The binder covers a patch of a bacterial PadR-family transcription regulator, formed by a helix face, a nearby strand and the adjoining loops. The binder is a nanobody, and residues are numbered sequentially along each chain rather than by an antibody scheme. Every structure and binding effect here is computed, not measured.

Target: MGQRDDQNANLIRGNTELLVLGVLRDGPAYGYSIAREIERRAQGVISLKQGSIYPLLYALEEDGLVSSEWSTPVRGERPRRMYRITESGLADLERRLDLFIRFSNAVRHVVPPLEEGS

Starting nanobody: QVQLQESGGGLVQAGGSLRLSCAASGSNFRILFGGWYRQAPGKEREFVAGIALSGQTFYADSVKGRFTISRDNAKNTVYLQMNSLKPEDTAVYYCAVEARIYATSPGEEDEVLEYWGQGTQVTVSS

Folding the sequences together gives this model.
């Protein structure tokens, strides 16, 4: 795997982690709900494999940015982990969002929109 | 990718015991949650017992105190010890595991997937 592919994977992961934290800022959720909510809010622009959300959640929990507890979403079904953003996760979300906004602004300065008839 | 083989079902008298085994095979995986489910004729499948990677266990109210779930990580096997069996425990028992599949190719991501066994019949006679 080349260095370029590693950098692309890191960028995608970092952006997906931001989205996960954003959903959890609005309230605790099960992993499957987070993936669906991201796709719903992104209006189909972002497609996530449902199984791929869980390794991201585990990494965020290991870093202390989210926590989880076992809960049963539907009576008679297996228990599942309900995730919640932590205080550290909220701070990290704000940092990531600020960096994204700064990057977006920098891109617009380097590649400004085409000038319309002036 | 992961295959499950169930064993240990059969016919037993009320008050008896059975031990179910669910052996997972495959490469580059880890069981995150192992569970047993059952379905009696004409009824919906229900959760019976589960065990997390941490060793934490979960039981349906109807089996608490009678069933014990365990796992052997070295053998990738989940066990269900069923004691004090009752006729109402008669059902097809299914093993299911939630497994993390580790990516082996550059640019691929790990996934968490669920796998199911084919089921094993447990019949408890009065």
């Amino acid at each position: 795997m080349g260095q370029r592919d590693d950098q692309n994977a890191n960028l995608i992961r970092g952006n997906t982690e931001l989205l996960v934290l954003g959903v959890l800022r609005d309230g605790p959720a099960y992993g499957y709900s987070i993936a669906r909510e991201i796709e719903r809010r992104a209006q189909g622009v972002i497609s996530l494999k449902q199984g791929s959300i869980y390794p991201l959640l585990y990494a965020l929990e290991e870093d202390g940015l989210v926590s989880s507890e076992w809960s049963t979403p539907v009576r008679g079904e297996r228990p599942r982990r309900m995730y919640r953003i932590t205080e550290s996760g909220l701070a990290d979300l704000e940092r990531r969002l600020d960096l994204f906004i700064r990057f977006s602004n920098a891109v617009r300065h380097v590649v400004p929109p085409l000038e319309e008839g002036s | 990718q992961v295959q499950l083989q169930e064993s240990g079902g059969g016919l037993v008298q009320a008050g008896g015991s059975l031990r179910l085994s669910c052996a997972a095979s495959g490469s580059n995986f880890r069981i995150l949650f192992g569970g047993w489910y059952r379905q009696a004729p004409g009824k919906e499948r229900e959760f019976v017992a589960g065990i997390a990677l941490s060793g934490q266990t979960f039981y349906a109210d109807s089996v608490k105190g009678r069933f014990t779930i365990s796992r052997d990580n070295a053998k990738n096997t989940v066990y269900l010890q069923m004691n004090s069996l009752k006729p109402e425990d008669t059902a097809v028992y299914y093993c299911a595991v939630e497994a993390r599949i580790y990516a082996t190719s550059p640019g691929e991501e790990d996934e968490v997937l669920e796998y199911w066994g084919q089921g094993t019949q447990v019949t408890v006679s009065s």

Each step makes replacements in the template, meaning the best nanobody so far.

## Step 1: L32S

If the template acquires L32S, which way does binding move?

Prediction: Probably nowhere. In CDR1, L32 rests against target Y58, while the smaller serine only grazes it. Binder E111 gains contact with target K49. The leucine's hydrophobic contact seems dispensable, and the template stays.

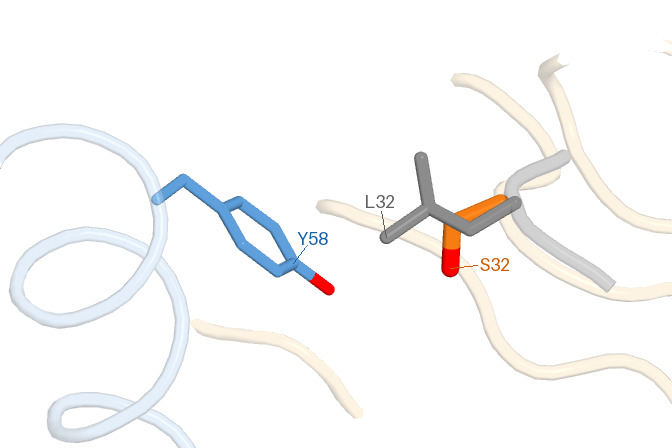
L32S beside target Y58, with the old side chain gray, the new one orange and the target blue. Throughout, dashed lines are the polar contacts of just the one model drawn; some don't hold up in repeat predictions, and the text doesn't count them.

## Step 2: F58Y and E98K

What is the net effect of F58Y with E98K?

Prediction: A large loss in binding. In the template, CDR2's F58 lies against target W70 and P79, and CDR3's E98 forms a salt bridge with target R78. The variant cannot be placed reliably and is dropped. Lysine may repel R78, but the tyrosine's added hydroxyl could also contribute.

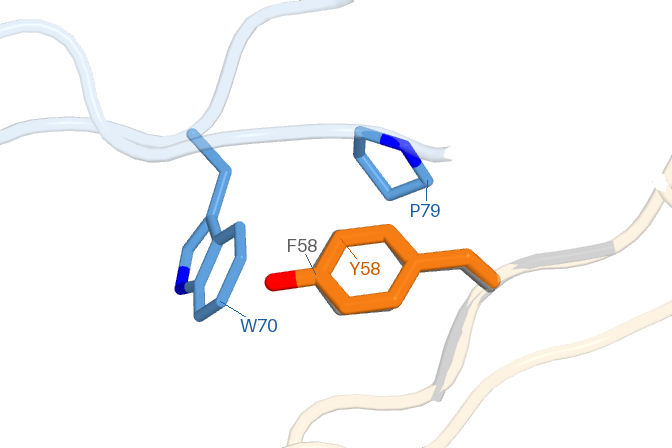
F58Y near target W70 and P79, overlaid on the template's pose.

## Step 3: F33Q

If F33Q were the only difference, would binding remain the same?

Prediction: No, it would fall sharply. CDR1's F33 nestles against target W70, R78 and P79, whereas glutamine yields no dependable binding arrangement. A flexible, polar side chain probably cannot replace the broad ring against these surfaces. F33 stays.

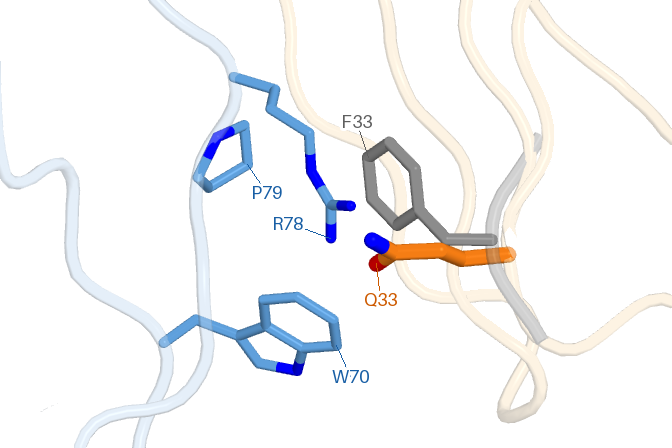
F33Q near target W70, R78 and P79, overlaid on the template's pose.

## Step 4: F33D and R100M

Would F33D with R100M bind any differently from the template?

Prediction: Yes, far more weakly. Aspartate removes the ring beside target W70, R78 and P79, while methionine replaces a CDR3 arginine that skims target P55 and Y58. No trustworthy complex emerges, and neither is kept. Step 3 makes position 33 the suspect, without clearing R100M.

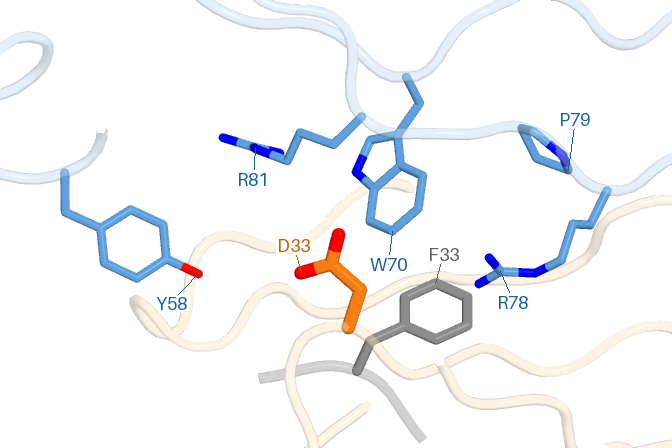
F33D with target Y58, W70, R78, P79 and R81.

## Step 5: R100N

Would R100N hurt the binder's grip?

Prediction: Yes, it would weaken it greatly. Arginine brushes target P55 and Y58, and asparagine brushes only P55. Binder Q56 also loses its hydrogen bond to target W70. These small changes do not explain so large a drop. R100 stays.

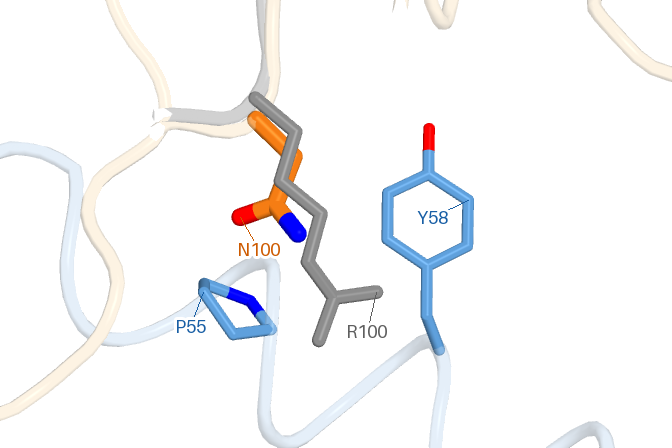
R100N beside target P55 and Y58.

## Step 6: F33K and D110Y

With F33K and D110Y, which way does binding move?

Prediction: Most likely steeply downward. In the template, F33 meets target W70, R78 and P79, and CDR3's D110 touches target P55. The variant's position is uncertain, and it is discarded. Lysine trades the ring for a positive charge near R78, a plausible problem, though D110Y's share is unknown.

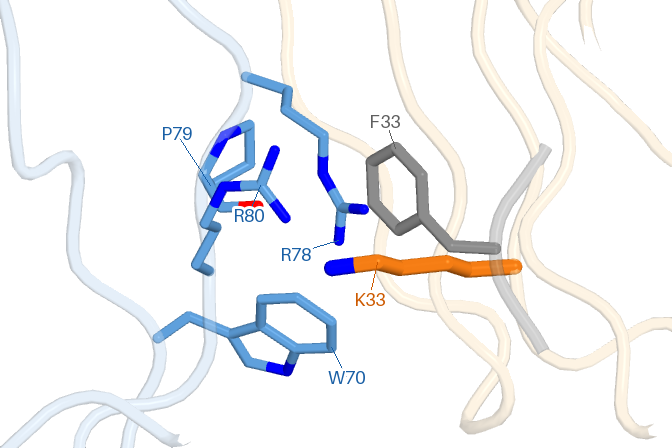
F33K near target W70, R78, P79 and R80, overlaid on the template's pose.

## Step 7: A52K

What net effect does A52K have?

Prediction: A large loss in binding. CDR2's small A52 sits against target W70, and with lysine no convincing complex forms. The long, charged side chain may lack room, or be unwelcome near the target's arginines. A52 stays.

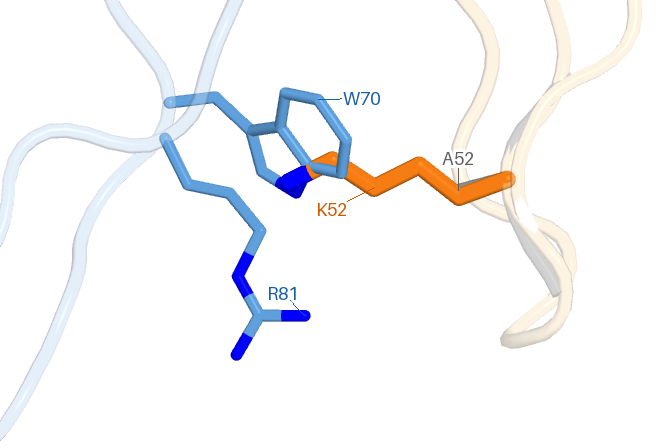
A52K near target W70 and R81, overlaid on the template's pose.

## Step 8: L32D and D110E

If only L32D and D110E differed, would binding remain the same?

Prediction: No, it would increase. D32 hydrogen-bonds to target Y58 where leucine merely leaned on it, and E110 keeps the contact with target P55. Elsewhere, binder E98 adds a salt bridge to target R80, binder E109 hydrogen-bonds to target S52, and binder P106 meets target D5. This step cannot divide the credit, and both replacements enter the template.

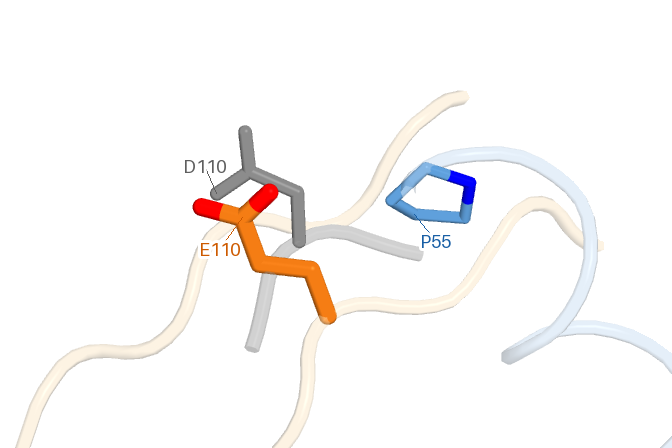
D110E beside target P55.

## Step 9: D32L

Would reverting with D32L change how the nanobody binds?

Prediction: Yes, it would bind much more weakly. The hydrogen bond to target Y58 reverts to nonpolar contact, and binder P106 and E111 lose touch with target D5 and K49, respectively. With E110 present, D32 evidently matters and is retained. Its carboxylate probably offers Y58 a partner that leucine cannot supply and serine may not reach.

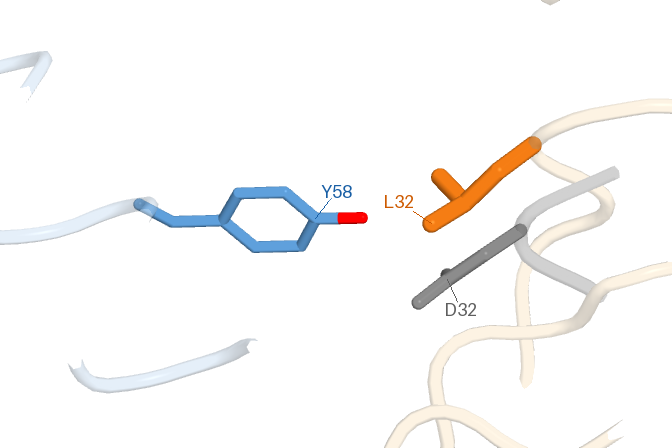
D32L beside target Y58.

## Step 10: E98W and E110D

Would E98W with E110D hurt the grip?

Prediction: Yes, severely. W98 lies against target R78 and P79 but forfeits the salt bridges to R78 and R80, while D110 only skims target P55 and Y58. The binder shifts: its D32 leaves target Y58 for R81, and its F33 and Y37 lose target R78. Losing the charge pairing is a likely cause, though not isolated. Neither replacement is kept.

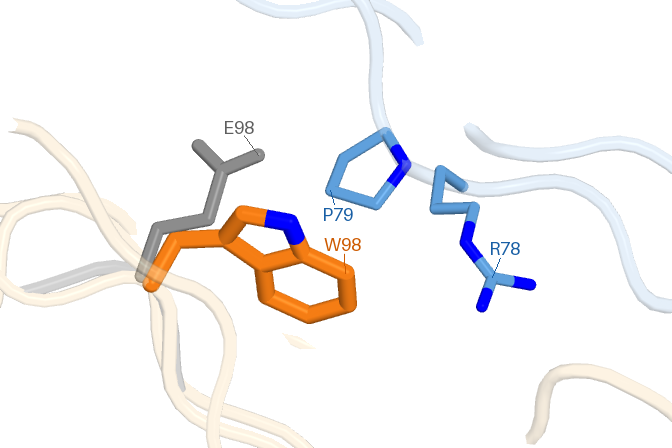
E98W near target R78 and P79, with the old binder overlaid on the new pose.

## Step 11: F33W

Where does binding go if the template acquires F33W?

Prediction: It probably stays flat. Like phenylalanine, tryptophan contacts target W70, R78 and P79, although binder Y37 and P106 lose target R78 and D5, respectively. The site appears to accept either aromatic ring without rewarding extra size. F33 stays.

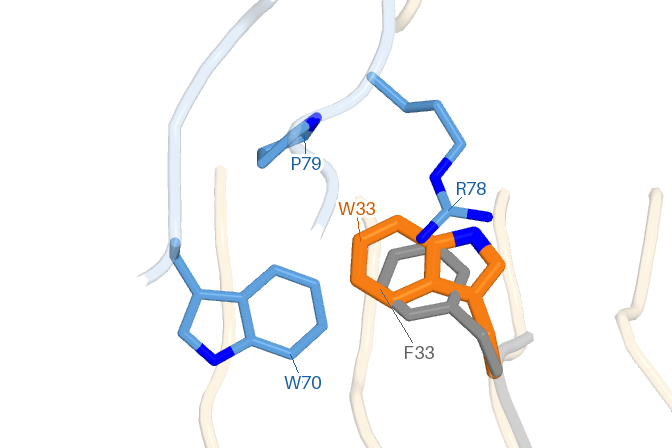
F33W against target W70, R78 and P79.

## Step 12: R100K

What is the net effect of R100K?

Prediction: Essentially none. Arginine's faint contact with target P55 and Y58 gives way to no consistent contact, and binder P106 loses target D5. Arginine's direct contribution thus seems small, which leaves the asparagine result unexplained. The template is unchanged.

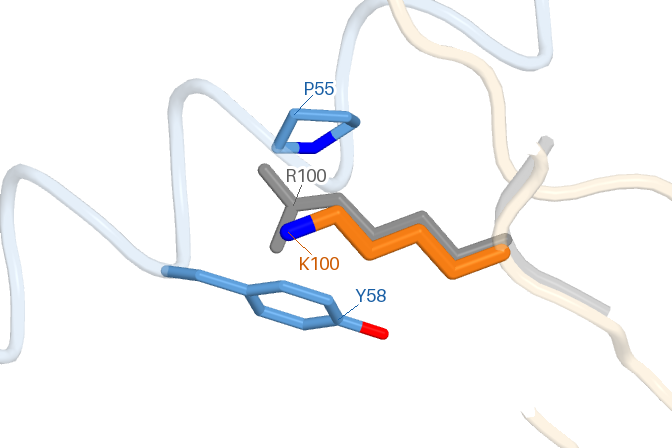
R100K near target P55 and Y58.

## Step 13: F33S and E109M

With F33S and E109M as the only differences, would binding hold?

Prediction: No, it would drop greatly. Serine removes the ring facing target W70, R78 and P79, and methionine replaces the CDR3 glutamate that hydrogen-bonds to target S52. The variant has no reliable placement and is dropped. This fits an aromatic preference at 33, but E109M may contribute.

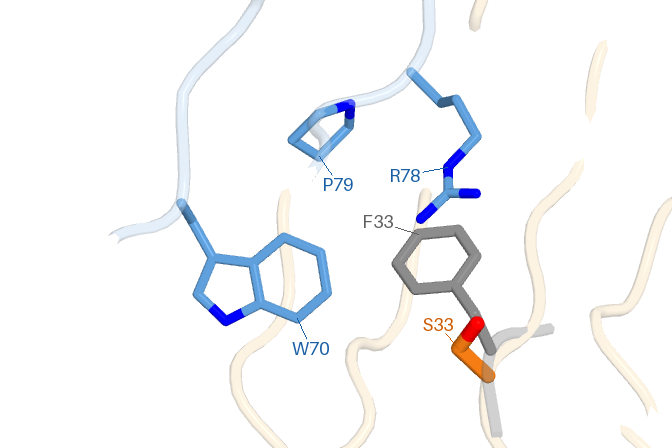
F33S near target W70, R78 and P79, overlaid on the template's pose.

## Step 14: E98D

Would E98D make the nanobody bind any differently?

Prediction: Yes, more strongly. Aspartate keeps the salt bridge to target R78 but gives up R80, and binder E111 gains target S52. Hydrogen bonds from binder F47 and Q56 to target G76 and W70, respectively, disappear, as does binder P106's contact with target D5. The contacts alone do not explain the gain, though the shorter acid may suit R78 better. D98 joins the template.

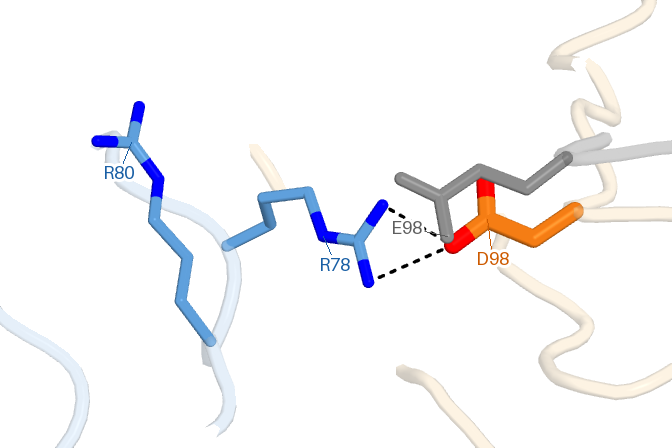
E98D beside target R78 and R80.

## Step 15: R100Y

Would R100Y hurt the binder's grip?

Prediction: No, it would improve it. Tyrosine settles against target P55 and Y58, which arginine hardly reaches, and binder E111 gains a salt bridge to target K49. A flat ring plausibly covers this proline and tyrosine surface better than arginine, lysine or asparagine does. Y100 is carried forward.

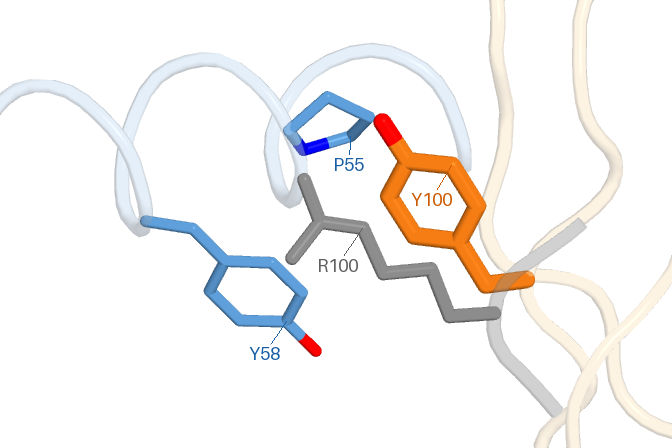
R100Y beside target P55 and Y58.

## Step 16: F33I and F58L

Which way does binding move with F33I and F58L?

Prediction: Most likely far downward. I33 retains target W70 but loses R78 and P79, while L58 still touches target W70 and P79. The binder shifts: its A52 and Q56 meet target R81, and its framework F47 loses target E77 and R78. Hydrophobicity alone seems insufficient, although either lost ring could be responsible. Neither replacement is kept.

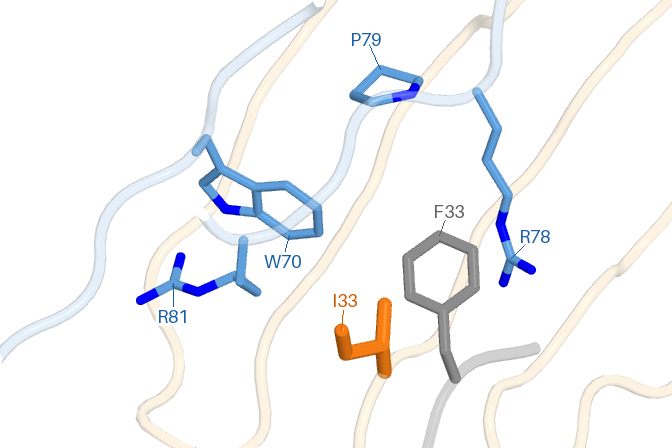
F33I with target W70, R78, P79 and R81.

## What the target wants

The best design, from step 15, carries L32D, E98D, R100Y and D110E. It has a confidently modelled interface and is predicted to bind far better than the start.

Final nanobody: QVQLQESGGGLVQAGGSLRLSCAASGSNFRIDFGGWYRQAPGKEREFVAGIALSGQTFYADSVKGRFTISRDNAKNTVYLQMNSLKPEDTAVYYCAVDAYIYATSPGEEEEVLEYWGQGTQVTVSS

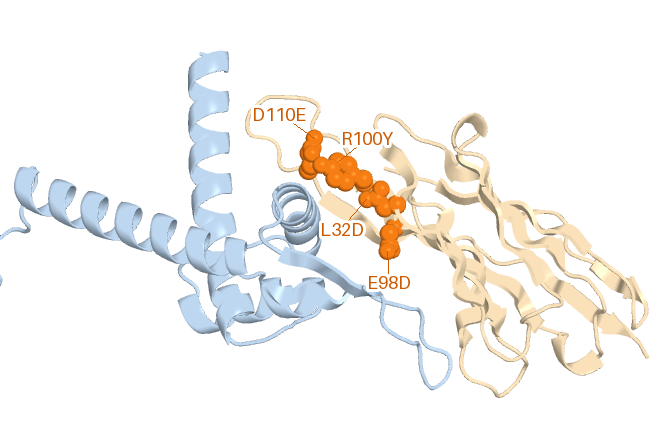
The final complex, with the target pale blue, the binder pale orange and the replaced side chains as orange spheres.

Around target W70, R78 and P79, the predictions favor an aromatic ring at binder 33, a small alanine at 52 and an acid at 98, preferably aspartate. Binder F58 and framework Y37 and F47 complete this patch, with F47 also making a backbone hydrogen bond to target G76. None of those three is tested alone.

On the helix face, they favor aspartate at binder 32 to hydrogen-bond with target Y58, and tyrosine at 100 to cover target P55 and Y58. Binder E110 touches target P55, though its own benefit is unproven. The unaltered binder E111 pairs with target K49, while binder V112 contacts target Y54 and Y58 and makes a backbone hydrogen bond to G51.

The predictions argue against glutamine at 33, lysine at 52, asparagine at 100 and a return to leucine at 32. Other nonaromatic residues at 33 and nonacidic residues at 98 also look unfavorable, although that evidence comes only from paired replacements.